Side-chain changes in an antibody Fv modelled against a SnoaL-like protein

The target was a SnoaL-like domain-containing protein from Persephonella, with the sequence: MEDYYSFVKEWIISWNTREIEKIISHYSDEVEISSPMIKKVGFSENGLLKGKENVKNYWKSALKRFPDLYFELIDYTVGENCVTVFYISVADLLAMETLWFDSEGKIKKVNVCYRPI

The starting antibody Fv, numbered sequentially along each chain, was: VH: EVQLVESGPSLVKPSQTLSLTCSVTGDSFRSGFWNWIRKFPGNKLEFMGYIRLRGRTIYKPSLKSRISITRDTSKNQYFLQLNSVTAEDTATYYCARDERLDIFDFMVFVYWGQGTSVTVSS VL: DIQMTQTTSSLSASLGDGITISCRASQDINKELNWYQQKPDGTVKLLIYYASNLFSGVPSRFSGSGSGTDYSLTISNLEQEDIATYFCQQDFDLPVTFGGGTKLEIK

Predicted complex (target, then binder):
């Protein structure tokens, strides 16, 4: 098994240090992200963003909007070329975020689900 | 029902620390954003900061060097300390709590205290 | 910080009239705009959240509208109990900010 634990820990750390270039370095150029938060904050009407630059701009906005952002890792699960990360996200939301990988180990697709904790 | 009551001195001398208490009933401090908001003479409202899960805080940047918000979960209270006050800190101070009316909305202030008037004067 | 402007500081109107209170944001806030009523006794109550959603228990004569940078609160069929100061507030960015208030008087 590939070391998903190390990947998840580094991914969480990149968010908690607020280093946008380290965050985005985990992702493919053609990444697609699905999240209800994207729709809520007005970055798309259907909650989808495509492409590394659009995703980077969304996350720059998120880091500004949530200056107290701190992700608290709970656990993770492993699927076919994917991992689902369970963590406490912004605004005290529980997040379940699935990251699918390409052949180079970059995140190519994301789906995020939320509930209040 | 959540209820918030502010208490503290009504008069504070310049350069001293303003200390206020918000007493909470109907909630146990396990979730939500617990805020301090003030209203200046002339009706200008200003968000000052909040405390939330794990004791995490956010402060308005212009106040960050002299504000502290803390809590005591055993007494169901949270506190404001504002250091080095001047006459410009004369205001009515409110505690306020958000309610998540939609899963992604926060900072919608559904619960307000009645406010406590503080004058900073020699 | 996002500046919220209520250009009208006071309004006078008669019982039964309708009024509209305007609020403008210094940038697009994507309908993340709330309205509050402060009665003369100091009591503050939420009226409208997310620009147009009526909070539970608020009379249907209150309504909110707007998008982008421009928002409005409308009160139809004014009643004596509507004497208050009305504030808009954005929750798009921290720190959240308030408009300067609009005082409503009934003549």
């Amino acid at each position: 098994m590939e070391d998903y634990y190390s990947f998840v820990k580094e991914w969480i750390i990149s968010w908690n240090t607020r280093e946008i270039e380290k965050i985005i370095s985990h992702y493919s150029d053609e990444v697609e992200i699905s999240s209800p938060m994207i729709k809520k904050v007005g970055f798309s009407e259907n909650g989808l963003l495509k492409g590394k630059e659009n995703v980077k701009n969304y996350w720059k906005s998120a880091l500004k909007r949530f200056p107290d952002l701190y992700f608290e890792l709970i656990d993770y699960t492993v699927g076919e070329n994917c991992v689902t990360v369970f963590y406490i996200s912004v605004a005290d939301l529980l997040a379940m975020e699935t990251l699918w990988f390409d052949s180079e180990g970059k995140i190519k697709k994301v789906n995020v689900c939320y509930r209040p904790i | 029902e959540v209820q918030l009551v502010e208490s503290g001195p009504s008069l504070v001398k310049p350069s001293q620390t303003l200390s206020l208490t918000c007493s909470v009933t109907g909630d146990s401090f396990r979730s939500g954003f617990w805020n301090w908001i003030r209203k200046f003479p002339g009706n200008k409202l200003e968000f000052m900061g909040y405390i939330r899960l794990r004791g995490r805080t956010i402060y308005k940047p212009s106040l960050k060097s002299r504000i502290s918000i803390t809590r005591d979960t055993s007494k169901n209270q949270y506190f404001l300390q504002l250091n080095s006050v001047t006459a410009e800190d004369t205001a009515t101070y409110y505690c306020a709590r958000d309610e998540r009316l939609d899963i992604f909305d926060f900072m919608v202030f559904v619960y307000w205290g009645q406010g406590t008037s503080v004058t900073v004067s020699s | 910080d996002i500046q919220m402007t209520q250009t009208t500081s006071s309004l006078s109107a008669s019982l039964g009239d309708g009024i509209t209170i305007s609020c403008r944001a210094s940038q697009d806030i994507n309908k993340e705009l709330n309205w509050y009523q402060q009665k003369p006794d100091g009591t503050v109550k939420l009226l409208i959240y997310y620009a147009s959603n009526l909070f539970s228990g608020v009379p249907s004569r209150f309504s909110g509208s707007g998008s982008g940078t421009d928002y409005s609160l409308t009160i139809s069929n004014l009643e004596q109990e509507d004497i208050a100061t009305y504030f808009c507030q954005q929750d798009f960015d921290l720190p959240v900010t308030f408009g300067g208030g609009t005082k409503l008087e009934i003549k």

Everything said here about structure and binding comes from computational prediction rather than measurement.

When VH p.Thr57Asp was introduced into the starting design, the initial reference, the predicted complex was much weaker. Neither threonine nor aspartate at this CDR-H2 position made lasting contact with the target, yet the mutant bound in a different orientation. The contacts did not explain the loss, and the change was discarded.

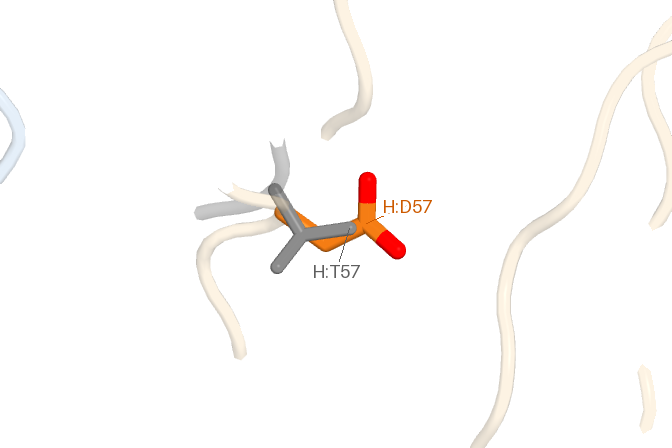
VH p.Thr57Asp, with the old side chain gray and the new one orange; target residues, blue in close-ups, are too distant to appear. In every panel, a dashed line is a polar contact in that particular model; the text goes by what most predictions agree on, which may be fewer bonds.

For predicted binding to the target, VH p.Ile58Leu was beneficial. Both side chains at this CDR-H2 position lay against target Pro67 and Asp68. Leucine is similarly hydrophobic but branches one carbon farther from the backbone, so it may have fitted this target loop more comfortably. The mutant became the reference.

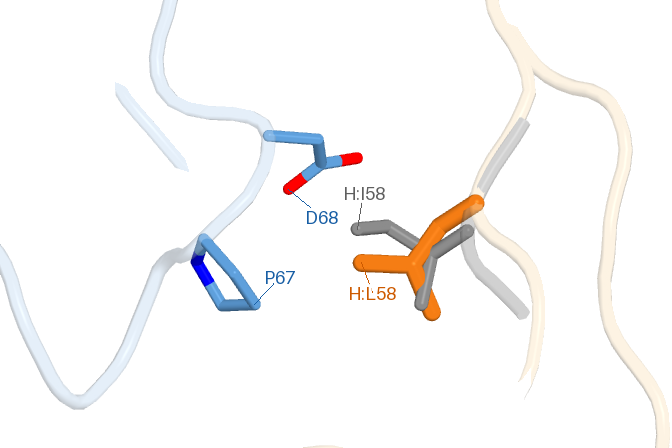
VH p.Ile58Leu with target Pro67 and Asp68.

Applied together, VH p.Tyr50Arg, p.Leu53His and p.Phe104Pro were predicted to be highly detrimental to binding. In the reference, VH Tyr50 hydrogen-bonded to target Asp68, and VH Leu53 touched target Ile88, Asp92 and Ile117. VH Phe104, in CDR-H3, sat among target Pro36, Met37, Lys40, Leu93 and Tyr114. The mutant could not be placed reliably on the target. Removing an aromatic ring from that largely hydrophobic patch was a plausible cause, although no change was isolated. None was kept.

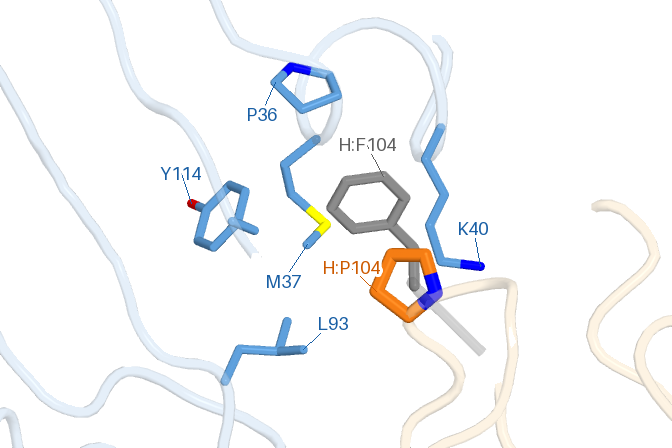
VH p.Phe104Pro with target Pro36, Met37, Lys40, Leu93 and Tyr114.

Once VH p.Arg56Ser, VH p.Asp105Trp and VL p.Leu94Tyr were made, the modelled interaction was severely undermined. VH Arg56 had rested against target Tyr70, a contact that the short serine did not maintain. VH Asp105 had formed a salt bridge with target Lys40, which the uncharged tryptophan only grazed. VL Tyr94 met target Pro67 as leucine had. A new salt bridge between VL Asp93 and target Lys64 evidently did not compensate. The cost could not be divided among the changes, and the reference stood.

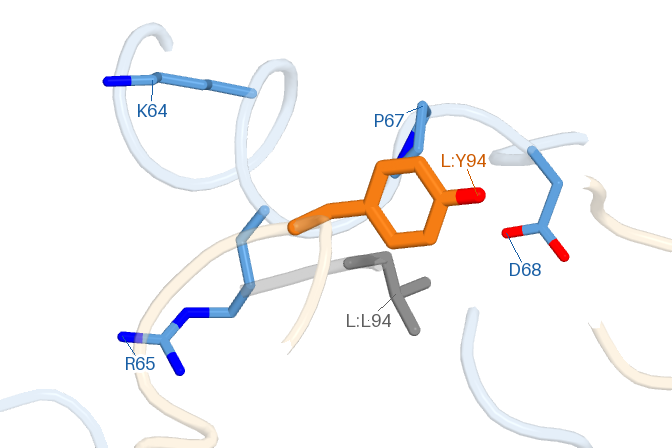
VL p.Leu94Tyr with target Lys64, Arg65, Pro67 and Asp68.

When VL p.Glu32Phe was introduced into CDR-L1, the computed complex was far weaker. The glutamate had only brushed target Lys40 in the reference, whereas the phenylalanine lay against target Arg65 in an altered binding orientation. The bulky ring may have been hard to accommodate in the original arrangement. The change was dropped.

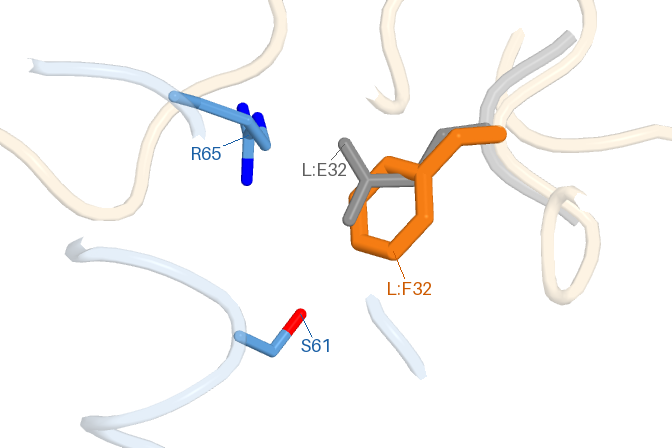
VL p.Glu32Phe with target Ser61 and Arg65, the old binder superposed on the new pose.

For modelled binding, the combination of VH p.Gly32Lys, VH p.Phe104Asp and VL p.Asn30Tyr was strongly detrimental. VH Gly32 had had no regular target partner, VH Phe104 had occupied the patch around target Met37 and Leu93, and VL Asn30 had hydrogen-bonded to the backbone of target Lys40. No dependable binding geometry emerged, and the mutant was rejected. A carboxylate would be expected to suit that patch poorly. Both mutants lacking VH Phe104 had now fared badly, although each carried other changes that could have contributed.

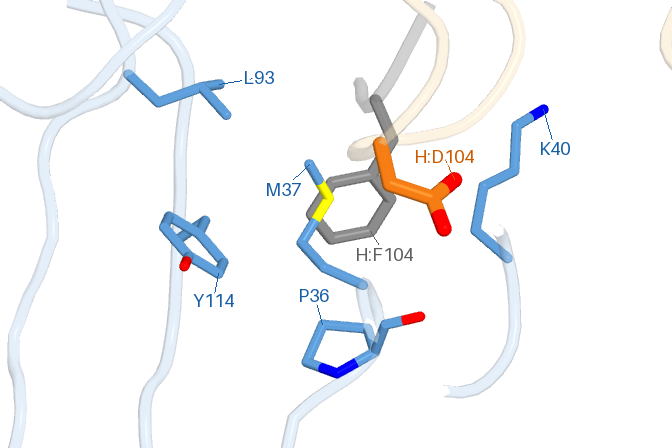
VH p.Phe104Asp with target Pro36, Met37, Lys40, Leu93 and Tyr114.

Applied to the reference, VH p.Arg100Glu was predicted to be very damaging to binding. This CDR-H3 arginine had hydrogen-bonded to the backbone of target Ala91 and leaned against target Pro116. Glutamate kept only the proline contact. Its carboxylate cannot donate a hydrogen bond to a backbone carbonyl and may also have been repelled by nearby target Asp92. Arginine was retained.

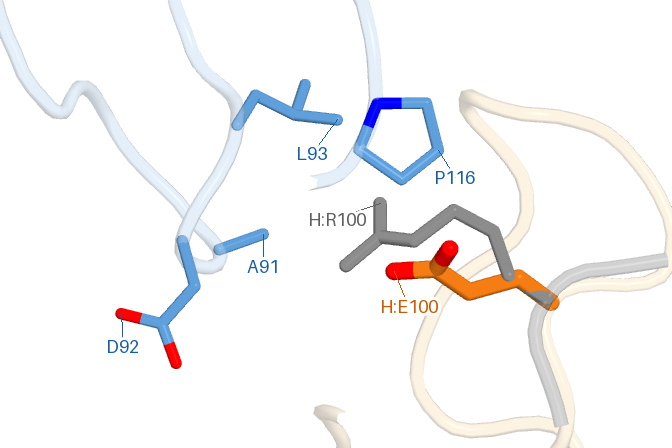
VH p.Arg100Glu with target Ala91, Asp92, Leu93 and Pro116.

Once VH p.Met107Leu was made, the predicted interaction was preserved at about the reference level. Neither residue at this CDR-H3 position engaged the target consistently, which probably explained why one hydrophobic side chain could stand in for another. The change was not adopted.

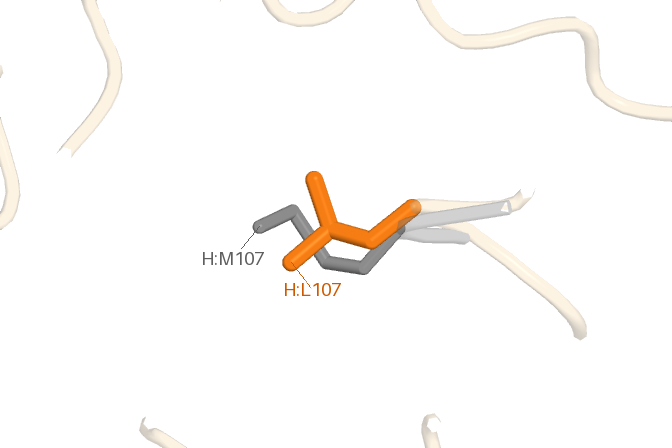
VH p.Met107Leu, with no target residue near enough to draw.

When VL p.Asp91Ser, p.Phe92Tyr and p.Pro95Leu were introduced into CDR-L3, the predicted complex was tighter. VL residue 91 had no persistent target contact before or after. VL Phe92 had lain against target Arg65 and hydrogen-bonded to it through its own backbone; tyrosine lost that bond but contacted both target Arg65 and Val41. VL Leu95 reached target Pro67, which proline had not.

In the same mutant, VH Phe106 gained contacts with target Met37 and Leu93, and VH Arg52 settled against target Asp92 while losing its hydrogen bond to the backbone of target Asp68. Contacts of VH Phe33 with target Asp92 and of VH Leu53 with target Ile88 also lapsed. Broader nonpolar packing may have outweighed these losses, although no single change could be credited. All three entered the new reference.

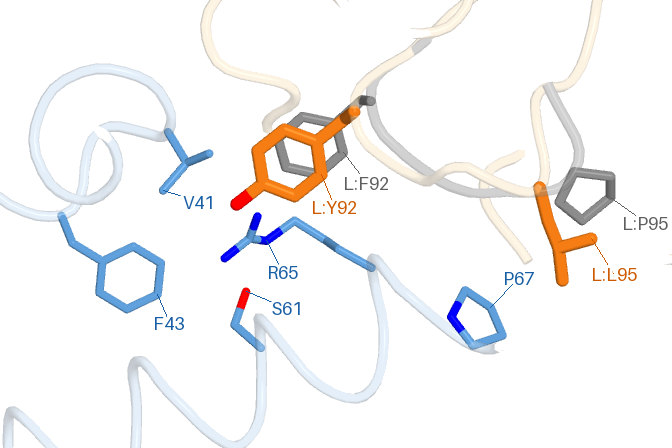
VL p.Phe92Tyr and p.Pro95Leu with target Val41, Phe43, Ser61, Arg65 and Pro67.

For computed binding, VL p.Phe55Tyr was essentially neutral. This CDR-L2 position lay outside the interface with either ring, so the added hydroxyl apparently had no target partner. The reference was unchanged.

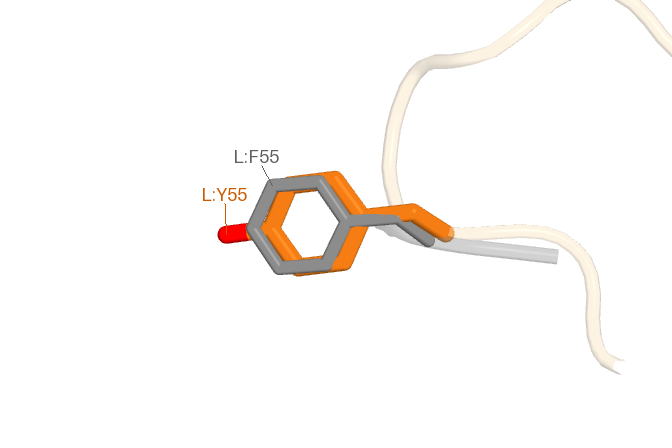
VL p.Phe55Tyr, with no target residue within drawing range.

Applied to this newer reference, VH p.Met107Leu was again predicted to be neutral. Neither side chain held a contact with the target. The contact between VL Tyr92 and target Val41 disappeared without evident cost, suggesting that it mattered little alone. Methionine was kept.

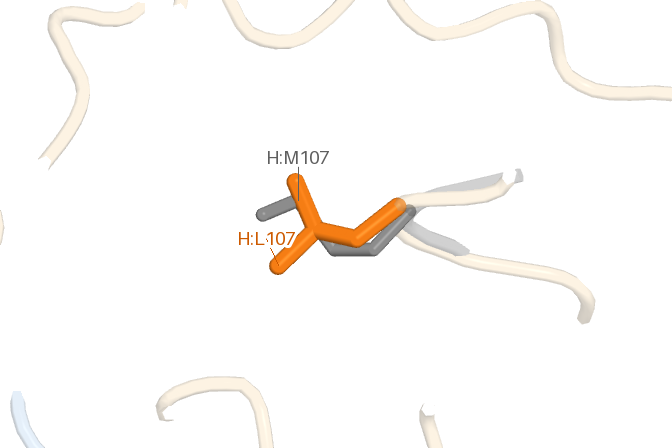
VH p.Met107Leu, again with no target residue close enough to show.

Once VL p.Asp93Thr was made, the modelled interaction remained much as in the reference. Threonine kept the aspartate's contact with target Arg65 and added hydrogen bonds to the backbone of target Lys64 and Arg65, while VL Tyr92 lost touch with target Val41. The new bonds may have done little more than replace bonds to water. The change was not carried forward.

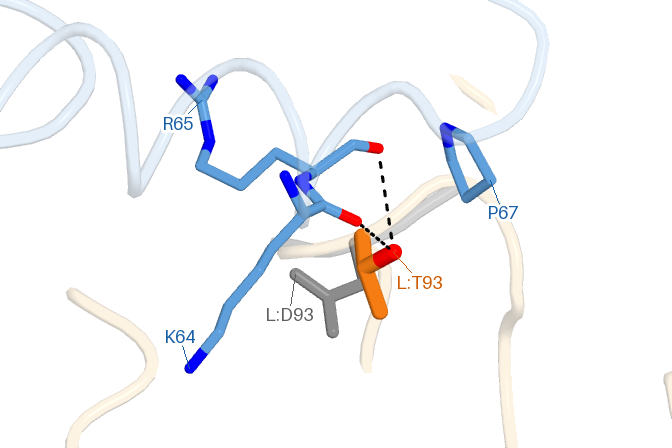
VL p.Asp93Thr with target Lys64, Arg65 and Pro67.

When VL p.Tyr92Pro was introduced, the predicted complex was weaker. Tyrosine had lain against target Val41 and Arg65, whereas proline made only a hydrogen bond from its backbone to that arginine. VL Asp93 also lost contact with target Arg65, and VL Glu32 switched its salt bridge from target Lys40 to Arg65. The backbone bond seemingly could not replace aromatic packing, and proline may also have constrained CDR-L3. Tyrosine stayed.

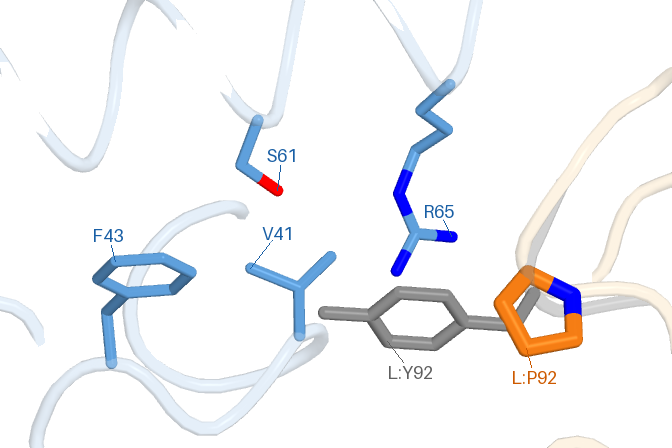
VL p.Tyr92Pro with target Val41, Phe43, Ser61 and Arg65.

For predicted binding, VH p.Phe33Tyr, VH p.Leu53Ser and VL p.Leu94Ser were jointly neutral. VH Tyr33, in CDR-H1, kept the ring contact with target Ala91 and added a hydrogen bond to its backbone. VH residue 53 only skimmed target Asp92 in either form. VL Ser94 preserved a main-chain hydrogen bond with target Arg65 and bonded further to that residue's backbone, but gave up leucine's contact with target Phe66. Elsewhere, VH Arg100 gained a bond to the backbone of target Asp92, while VH Phe106 parted from target Met37 and Leu93. Polar gains and nonpolar losses may have cancelled, and the reference was retained.

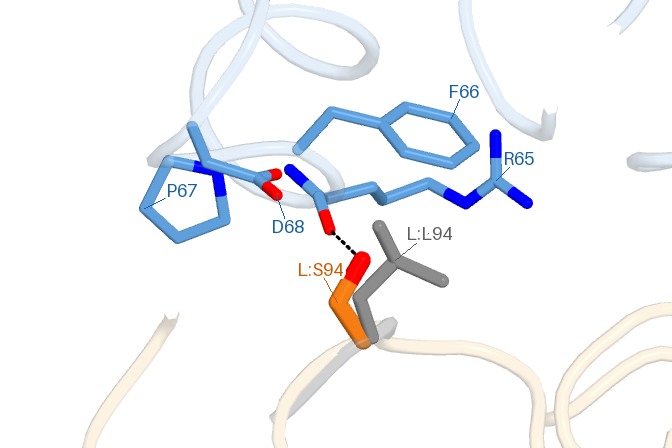
VL p.Leu94Ser with target Arg65, Phe66, Pro67 and Asp68.

Applied to the reference, VL p.Glu32Pro was predicted to make little difference to binding. The glutamate's salt bridge with target Lys40 was lost, and proline found no stable target partner. VH Asp102 paired with that lysine instead, possibly making up the deficit. The change was not taken up.

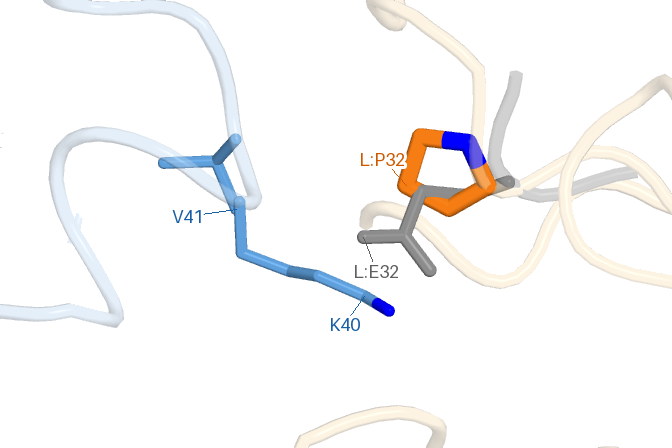
VL p.Glu32Pro with target Lys40 and Val41.

Once VH p.Tyr50Arg, p.Arg54His and p.Thr57Tyr were made in CDR-H2, the computed interaction was undermined. The hydrogen bond from VH Tyr50 to target Asp68 and the salt bridge from VH Arg54 to target Glu72 vanished, and neither replacement engaged the target. VH residue 57 remained in marginal contact with target Asp68, and VH Arg52 lost its salt bridge to that aspartate. Disruption of this polar network was the likely cause, although the changes were not separated. The mutant was set aside.

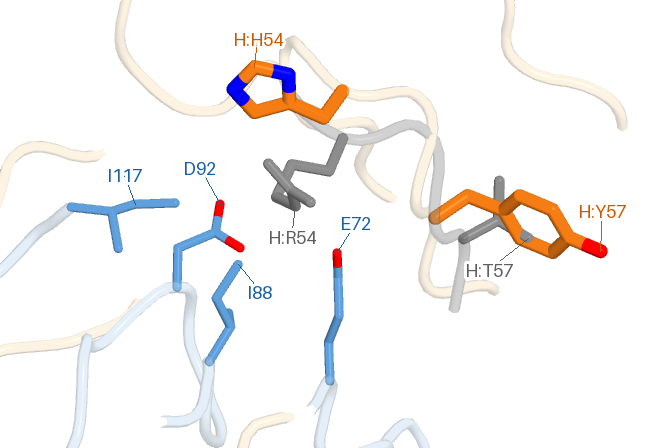
VH p.Arg54His and p.Thr57Tyr with target Glu72, Ile88, Asp92 and Ile117.

The best design carried VH p.Ile58Leu with VL p.Asp91Ser, p.Phe92Tyr and p.Pro95Leu. Its interface was modelled with confidence, and it was predicted to bind far better than the starting Fv.

Its sequence was: VH: EVQLVESGPSLVKPSQTLSLTCSVTGDSFRSGFWNWIRKFPGNKLEFMGYIRLRGRTLYKPSLKSRISITRDTSKNQYFLQLNSVTAEDTATYYCARDERLDIFDFMVFVYWGQGTSVTVSS VL: DIQMTQTTSSLSASLGDGITISCRASQDINKELNWYQQKPDGTVKLLIYYASNLFSGVPSRFSGSGSGTDYSLTISNLEQEDIATYFCQQSYDLLVTFGGGTKLEIK

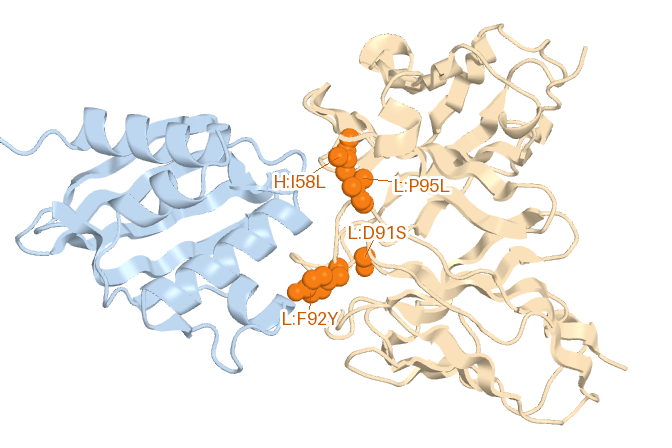
The whole final complex, with the target pale blue, the binder pale orange and side chains that differ from the start as orange spheres.

Overall, the predictions favored a hydrophobic CDR-H3, with VH Ile103, Phe104 and Phe106 covering the surface around target Met37, Leu93 and Tyr114. Beside them, VH Arg100 supplied a hydrogen bond to the backbone of target Ala91, and acidic VH Asp105 paired with target Lys40. Target Asp68, Glu72 and Asp92 were matched by a hydroxyl and positive charges from VH Tyr50, Arg52 and Arg54. Around target Arg65 to Pro67, the models favored an aromatic ring at VL 92 and leucines at VH 58 and VL 95, the last supported only as part of a combination.

The predictions disfavored acidic residues at VH 57 and VH 100, phenylalanine at VL 32 and proline at VL 92. They also disfavored combinations that removed VH Phe104, replaced VH Arg56 and Asp105, or disturbed the CDR-H2 polar network. Extra hydrogen bonds to the target backbone and conservative changes outside the interface brought no predicted gain.